# Reading a nanobody interface, swap by swap

The target is an HPt domain-containing protein from Eubacteriales.

Target sequence: MNLEELAGTIQMDLQGTLARFGGSRALLVRFLKKFPQDTTFETLKEAVAAGDDATVERAAHTLKGVAANLGLEPVRAGSDALVTAVRTGRQAEIPALFETLRADYEAAGTAIAALAE

Starting nanobody, numbered sequentially like the target: QVQLQESGGGLVQAGGSLRLSCAASGTVDGYYVMGWYRQAPGKQREWVAGIDTDGETLYADFVKGRFTISRDNAKNTVFLQMNSLKPEDTAVYYCNRKYIDEYGLYTPWGKGTQVTVSS

Predicted structure:
């Protein structure tokens, strides 16, 4: 799998994302390969399970920003939805929103693992 | 706050060498790649080389072994040894520390250091 195939799989704006990395495919690939190693998603998962809404908001906000910079749009959008749910008092929605994000996060991780550039 | 200072640019003849330095103040937790970009007049800024938190080096394809990046972690300084310089290497060279957090920050761009390679 190359970057073009990855971008098609996970709905990445490849041109816009590459511009954030100075046009460097190598630099983007290096940051993408580090994304699954970030502990933020595990922090978020634990916070959702514990009902710790403050930590849900902080971890989701971090994940949203990281995903935005890497062009991981489904992960960005799912993270944004969690931040919004906490900020607008819709805590009952958090478990369902998290399961949607988890699916998108795992799909991104699988695609990144298959990246061979 | 992280601040970066580029130095070491100048005028050299084709085939010559220069050593660029980038001194960083401040710290960044987590993963980053610190390195060099360049911008020739009328062109977009392009990435040249970097070294990540694990000490792994990365190079743009056009470097083809001519440039070597290194780091002095005790001083937070990154060096770019530029050998076999060509006129097409003429550009302003910018140092940057690329990292990703909830804000997606790049280090603010400085003025850079001019490299001019005459034929």
């Amino acid at each position: 799998m190359n970057l073009e195939e990855l971008a098609g799989t996970i709905q990445m704006d490849l041109q816009g994302t590459l511009a954030r990395f100075g046009g460097s495919r190598a630099l983007l690939v290096r940051f993408l390969k580090k994304f699954p190693q970030d502990t933020t998603f595990e922090t978020l998962k634990e916070a959702v399970a514990a009902g710790d809404d403050a930590t849900v908001e902080r971890a989701a906000h971090t994940l949203k920003g990281v995903a935005a910079n890497l062009g991981l749009e489904p992960v960005r959008a799912g993270s944004d939805a969690l931040v919004t749910a906490v900020r607008t008092g819709r805590q009952a929605e958090i478990p369902a929103l998290f399961e949607t994000l988890r699916a998108d996060y795992e799909a991104a991780g699988t695609a990144i693992a298959a990246l061979a550039e | 706050q992280v601040q970066l200072q580029e130095s070491g640019g100048g005028l050299v003849q084709a085939g010559g060498s220069l050593r660029l330095s980038c001194a960083a103040s401040g710290t960044v937790d987590g993963y980053y790649v610190m390195g060099w970009y360049r911008q020739a007049p009328g062109k977009q800024r392009e990435w040249v080389a970097g070294i990540d938190t694990d000490g792994e080096t990365l190079y743009a394809d056009f470097v083809k072994g001519r440039f070597t990046i290194s780091r002095d972690n005790a001083k937070n300084t990154v060096f770019l040894q530029m050998n076999s310089l060509k006129p097409e290497d003429t550009a302003v060279y910018y140092c940057n520390r690329k990292y990703i957090d909830e804000y997606g920050l790049y280090t603010p761009w400085g003025k850079g250091t001019q490299v001019t390679v005459s034929s």

All structures and outcomes here are a model's predictions, and real binding may differ.

## CDR1 and CDR3

Problem: In CDR1, the binder's Tyr31 rests on target Phe31 and Lys34, and its Val33 on target Leu27 and Phe31. Is Y31D/V33F predicted to disrupt association?

Solution: Yes, severely, and the model cannot place the binder reliably. A charge beside the target's ring, extra bulk at 33, or both may be responsible.

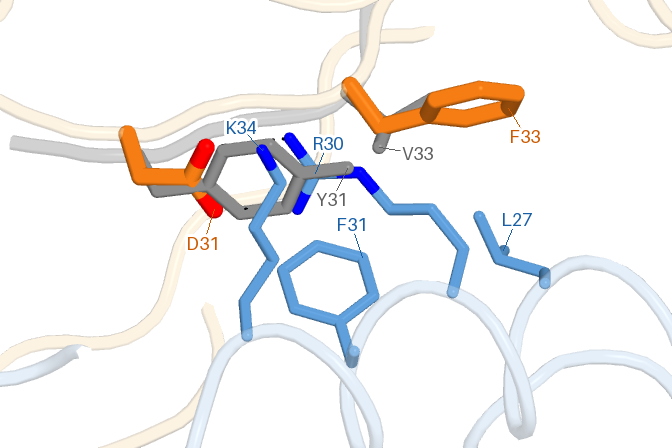
Y31D/V33F near target Leu27, Phe31 and Lys34, with old side chains gray, new ones orange and target residues blue. In every panel, a dashed line is a polar contact in that particular model; the text counts only contacts that most of the models share.

Problem: Binder Tyr31 still lies on target Phe31 and Lys34, while Ile100 in CDR3 touches target Phe31, Val66 and Leu70. Is Y31F/I100Q expected to enhance or reduce affinity?

Solution: It is expected to enhance it, and this becomes the working design. The binder's new Phe31 also reaches target Arg30. Gln100 keeps touching target Phe31 and hydrogen-bonds to target Asn69, as do the backbones of binder Asp101 and Gly104. This network plausibly outweighs a lost backbone bond between framework Trp47 and target Gly22, though the two swaps cannot be credited separately.

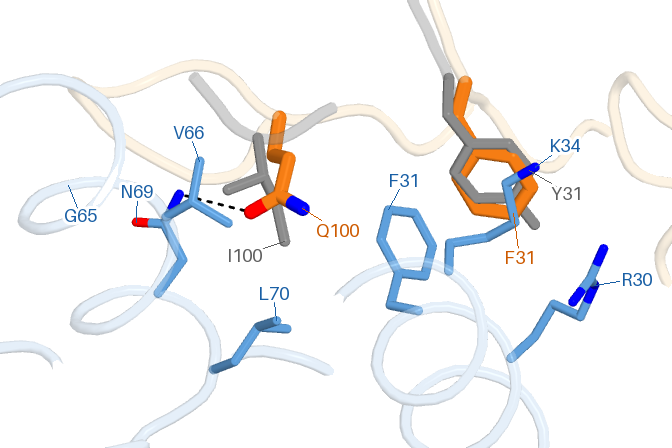
Y31F/I100Q with target Arg30, Phe31, Lys34 and Asn69.

## Along the CDR3 loop

Problem: Binder Glu102 touches target Thr62, and Leu105 lies against target Arg20, Phe21 and Asn69. Does E102Y/L105V make the binder stick better?

Solution: No, predicted binding is worse. Tyr102 gains a hydrogen bond to target His61, but the shorter Val105 makes no lasting contact. All three recent bonds to Asn69 disappear, and a new one from binder Lys98 apparently cannot compensate.

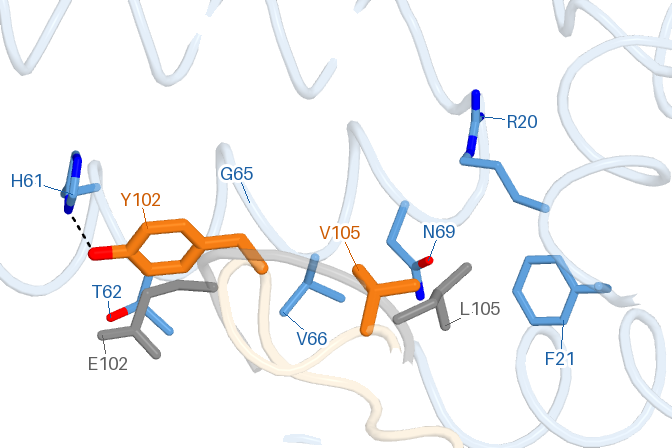
E102Y/L105V with target Arg20, Phe21, His61, Thr62 and Asn69.

Problem: Binder Tyr99 only grazes target Phe31, while Leu105 sits against target Arg20, Phe21 and Asn69. Is Y99F/L105F predicted to disrupt association?

Solution: Yes, it is predicted to weaken. Phe99 remains peripheral, Phe105 fails to settle on the target, and binder Gln100 and Gly104 lose their bonds to Asn69. With a smaller and a larger replacement both out of contact, leucine's shape may matter at 105.

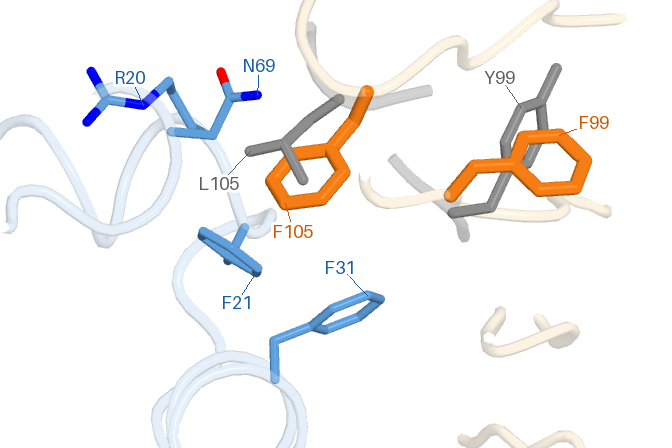
Y99F/L105F with target Arg20, Phe21, Phe31 and Asn69.

Problem: Leu58 in the binder's CDR2 touches target Arg30, and Asp101 bonds to target Asn69 through its backbone. Is L58M/D101E expected to enhance or reduce affinity?

Solution: It is expected to reduce it. Met58 keeps the Arg30 contact, but Glu101 merely brushes target Thr62, Gly65 and Val66. Neither it nor Gln100 bonds to Asn69, suggesting that even a charge-preserving swap can unsettle this loop.

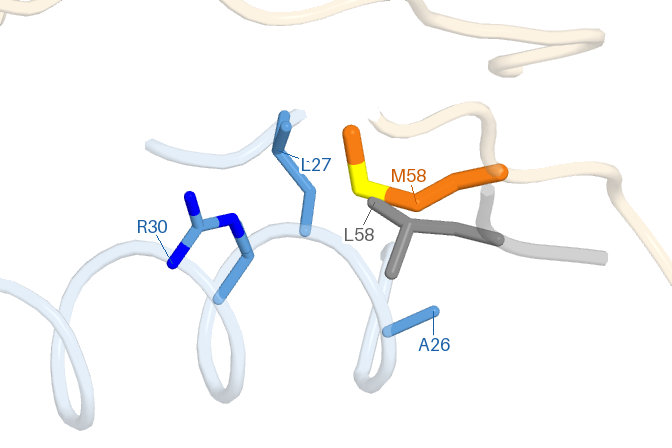
L58M with target Ala26, Leu27 and Arg30.

## Binder position 31 and the surrounding loops

Problem: Binder Phe31 covers target Arg30, Phe31 and Lys34, and Val33 meets target Leu27 and Phe31. Does F31Y/V33L improve the binder's hold?

Solution: No, predicted binding is much worse. Leu33 keeps the same partners, but Tyr31 leaves Arg30. Binder Asp54 loses its salt bridge to Arg30, and Gln100 its bond to Asn69. Since the starting design accommodates tyrosine, the larger leucine may be shifting the binder.

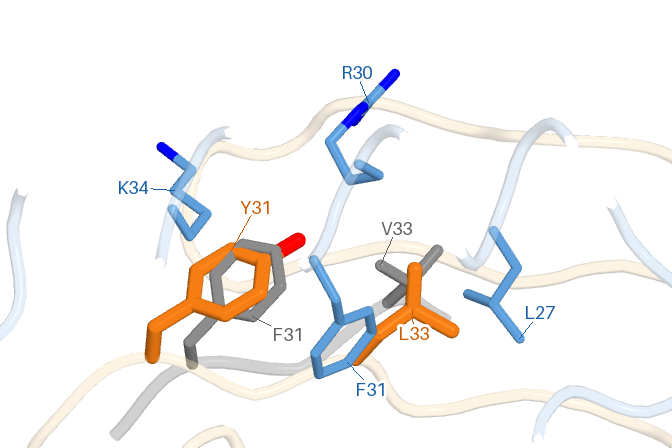
F31Y/V33L with target Leu27, Arg30, Phe31 and Lys34.

Problem: Binder Phe31 lies across target Arg30, Phe31 and Lys34, and Tyr99 skims the same target ring. Is F31M/Y99Q predicted to disrupt association?

Solution: Yes, drastically, leaving no trustworthy docked arrangement. Methionine is hydrophobic but lacks a flat face, which this patch may need. Tyr99 could also help shape CDR3.

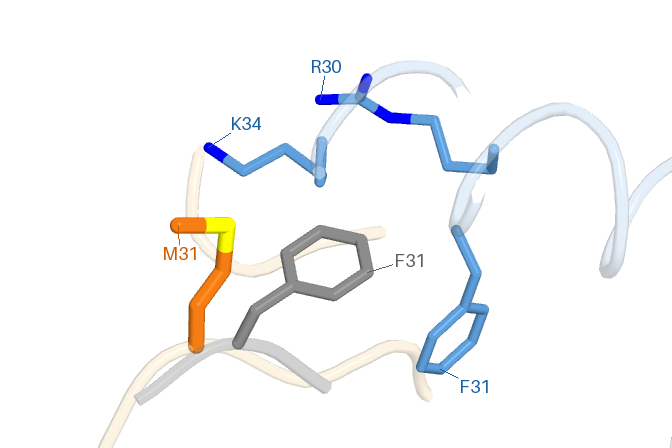
F31M, laid onto the earlier design's pose, with target Arg30, Phe31 and Lys34.

Problem: Binder Lys98 bonds to the backbone of target Arg20 and touches target Phe21, Leu27 and Phe31. Binder Phe31 covers its usual patch. Is F31V/K98G expected to enhance or reduce affinity?

Solution: A large reduction is expected, with no reliable placement. Both swaps remove bulk from around the target's Phe31, and glycine may also loosen the loop.

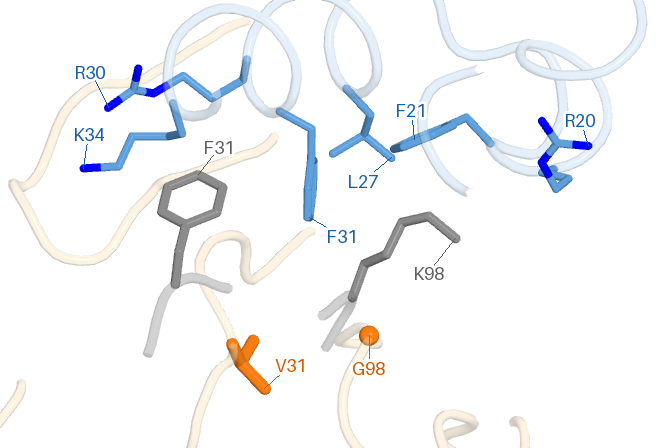
F31V/K98G, laid onto the earlier design's pose, with target Arg20, Phe21, Phe31 and Lys34.

Problem: Binder Phe31 contacts target Arg30, Phe31 and Lys34, and Leu105 contacts target Arg20, Phe21 and Asn69. Does F31D/L105H make the binder stick better?

Solution: No, predicted binding falls sharply. Neither new residue stays in contact, and both the Asp54 bridge to target Arg30 and the Gln100 bond to target Asn69 break. Despite the positive charges nearby, position 31 seems to need packing surface more than an acid.

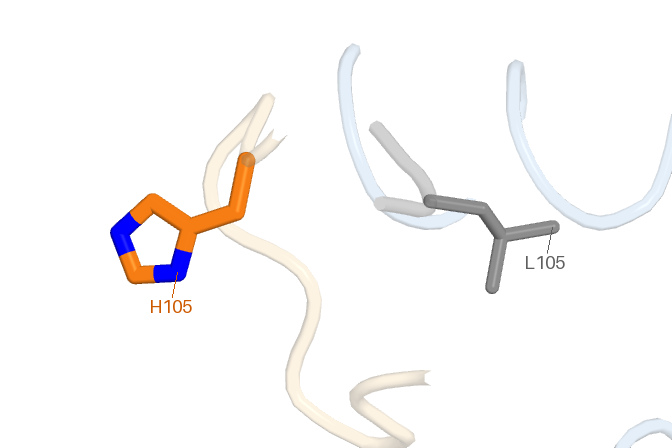
L105H, with the previous binder laid onto the new pose.

Problem: Binder Gln100 touches target Phe31 and bonds to Asn69, while Glu102 rests on target Thr62. Is Q100I/E102S predicted to disrupt association?

Solution: Yes, it is predicted to weaken. Ile100 reaches more partners, adding target Phe21, Val66 and Leu70, and Ser102 touches target His61 and Thr62. Yet all three hydrogen bonds to Asn69 vanish, and the extra packing appears to be worth less.

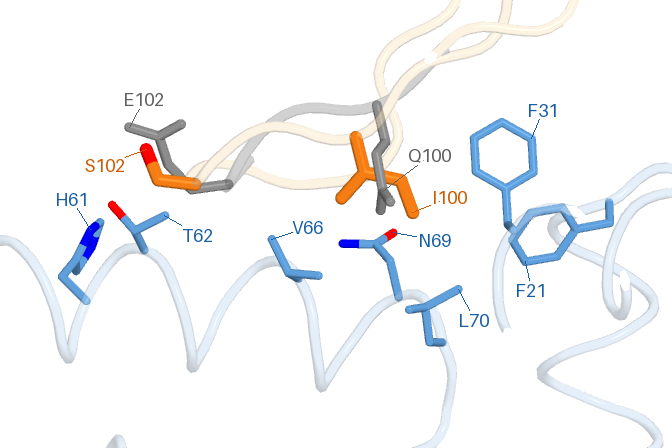
Q100I/E102S with target Phe31, His61, Thr62, Val66, Asn69 and Leu70.

Problem: Binder Phe31 spans target Arg30, Phe31 and Lys34, and Leu58 touches only target Arg30. Is F31W/L58F expected to enhance or reduce affinity?

Solution: Neither is expected, so the working design stays. Trp31 keeps all three partners, consistent with a preference for aromatic rings here. Phe58 adds target Ala26 and Leu27, but the contacts do not explain why the pair brings no gain.

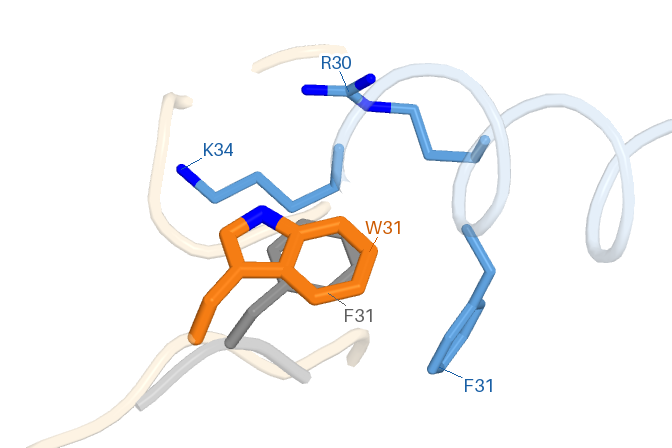
F31W with target Arg30, Phe31 and Lys34.

## The CDR2 salt bridges and both ends of CDR3

Problem: Binder Asp54 forms salt bridges with target Arg30 and Lys34. Lys98 bonds to the target's Arg20 backbone and lies along its Phe21, Leu27 and Phe31. Does D54E/K98V make the binder stick better?

Solution: Yes, predicted binding improves, and this is the new working design. Glu54 keeps both bridges, while Val98 touches only target Phe31. The contacts alone do not explain the gain. Glutamate may reach more comfortably, or valine may avoid the cost of placing a charge among hydrophobic residues.

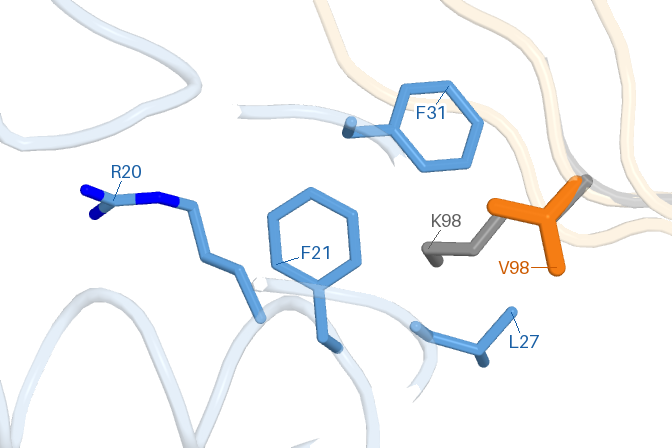
K98V with target Arg20, Phe21, Leu27 and Phe31.

Problem: Binder Gln100 still meets target Phe31 and Asn69, and Glu102 touches target Thr62. Is Q100I/E102D predicted to disrupt association?

Solution: Yes, it is predicted to weaken. Asp102 gains a hydrogen bond to Thr62, and Ile100 nestles against target Phe31, Val66 and Leu70. As in round 10, the Asn69 network is lost, which points toward the shared isoleucine swap.

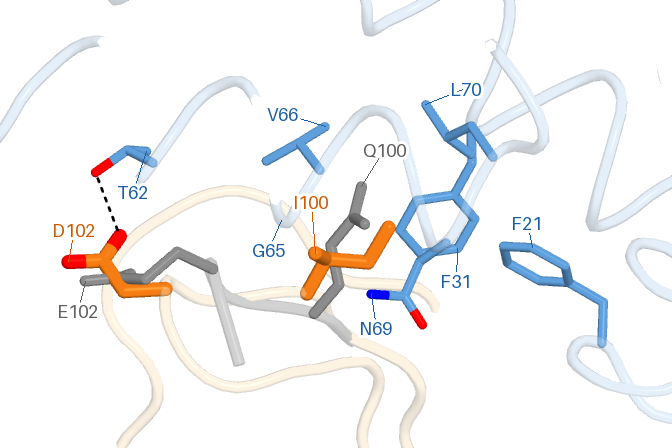
Q100I/E102D with target Phe31, Thr62, Val66, Asn69 and Leu70.

Problem: Binder Phe31 rests on target Arg30, Phe31 and Lys34, with Tyr99 at the fringe of the target's Phe31. Is F31V/Y99G expected to enhance or reduce affinity?

Solution: A steep reduction is expected, and the model finds no convincing complex. Valine at 31 also featured in round 8, so the missing ring is a likely cause, although both rounds introduce a glycine too.

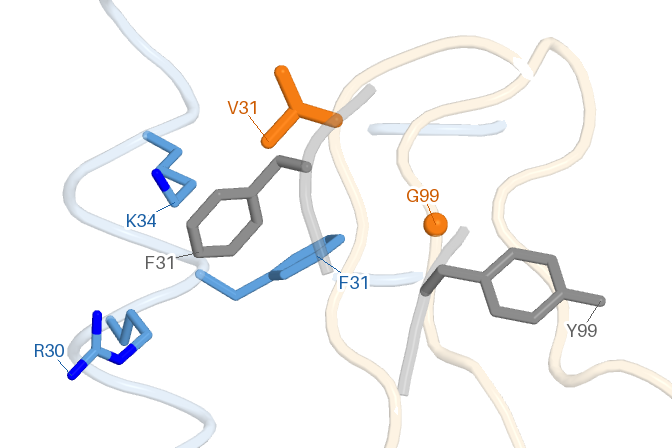
F31V/Y99G with target Arg30, Phe31 and Lys34.

Problem: Binder Phe31 touches target Arg30, Phe31 and Lys34, and Gln100 links target Phe31 and Asn69. Does F31Y/Q100I improve the binder's hold?

Solution: No, predicted binding is worse. This reverses round 2: Tyr31 gives up Arg30, and Ile100 packs against Asn69 and its neighbors without a side-chain hydrogen bond. Binder Trp47 regains its bond to target Gly22, apparently too little to make up the difference.

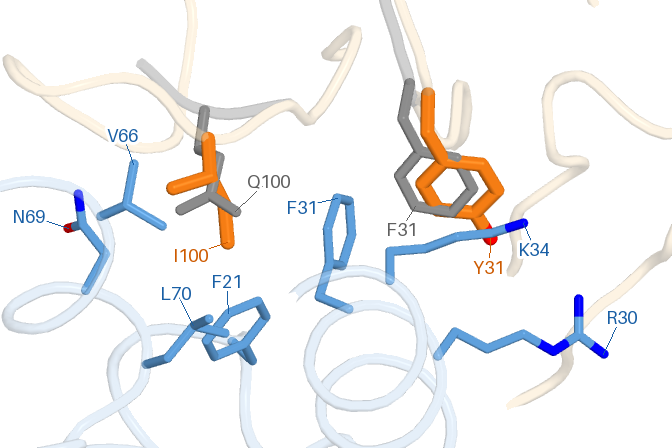
F31Y/Q100I with target Arg30, Phe31, Lys34, Val66 and Asn69.

Problem: Binder Gly104 bonds through its backbone to target Asn69, and Leu105 lies on target Arg20 and Phe21. Is G104D/L105W predicted to disrupt association?

Solution: Yes, severely, with no dependable binding position. Glycine may permit a turn that aspartate resists, and tryptophan may be too large for leucine's place.

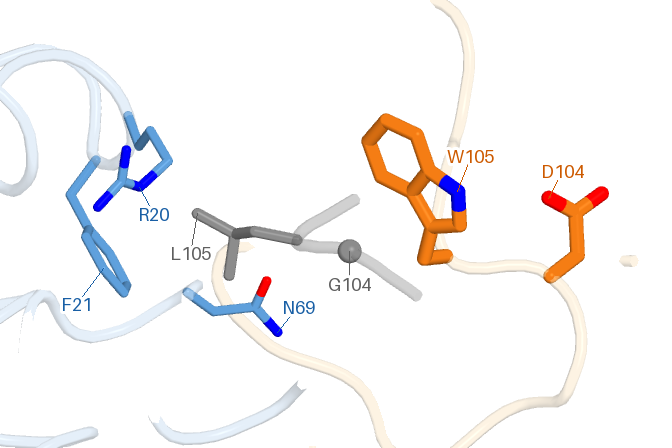
G104D/L105W, laid onto the earlier design's pose, with target Arg20, Phe21 and Asn69.

## The whole interface

The best design comes from round 12 and carries Y31F/D54E/K98V/I100Q. Its interface is modelled with confidence, and it is predicted to bind far better than the starting nanobody.

Final sequence: QVQLQESGGGLVQAGGSLRLSCAASGTVDGFYVMGWYRQAPGKQREWVAGIDTEGETLYADFVKGRFTISRDNAKNTVFLQMNSLKPEDTAVYYCNRVYQDEYGLYTPWGKGTQVTVSS

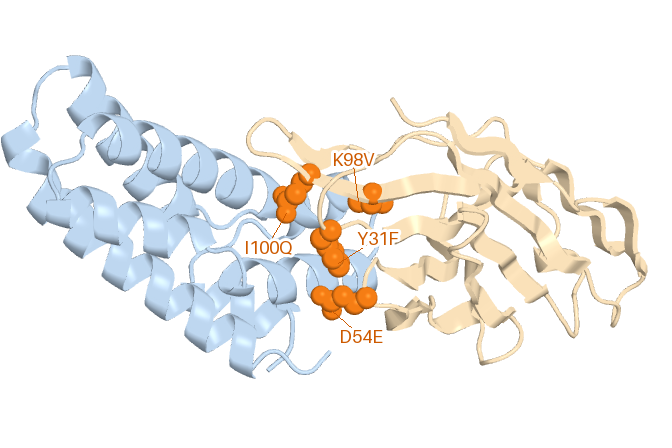
The final complex, with the target pale blue, the binder pale orange and side chains that differ from the start as orange spheres.

The predictions favor a binder that surrounds the target's Phe31 with an aromatic ring at position 31, preferably phenylalanine, and compact valines at 33 and 98. They favor acids at binder 52 and 54, facing target Arg30 and Lys34, with framework Trp47 resting on target Ser24, Ala26 and Leu27. In CDR3, they favor Gln100 and the backbones of Asp101 and Gly104 bonding to target Asn69, with Leu105 against target Arg20 and Phe21.

Because every swap came with a partner, the cautions are inferences. The predictions argue against nonaromatic residues at binder 31, extra bulk at 33, replacing Leu105, and trading the Asn69 hydrogen bonds for more hydrophobic contact.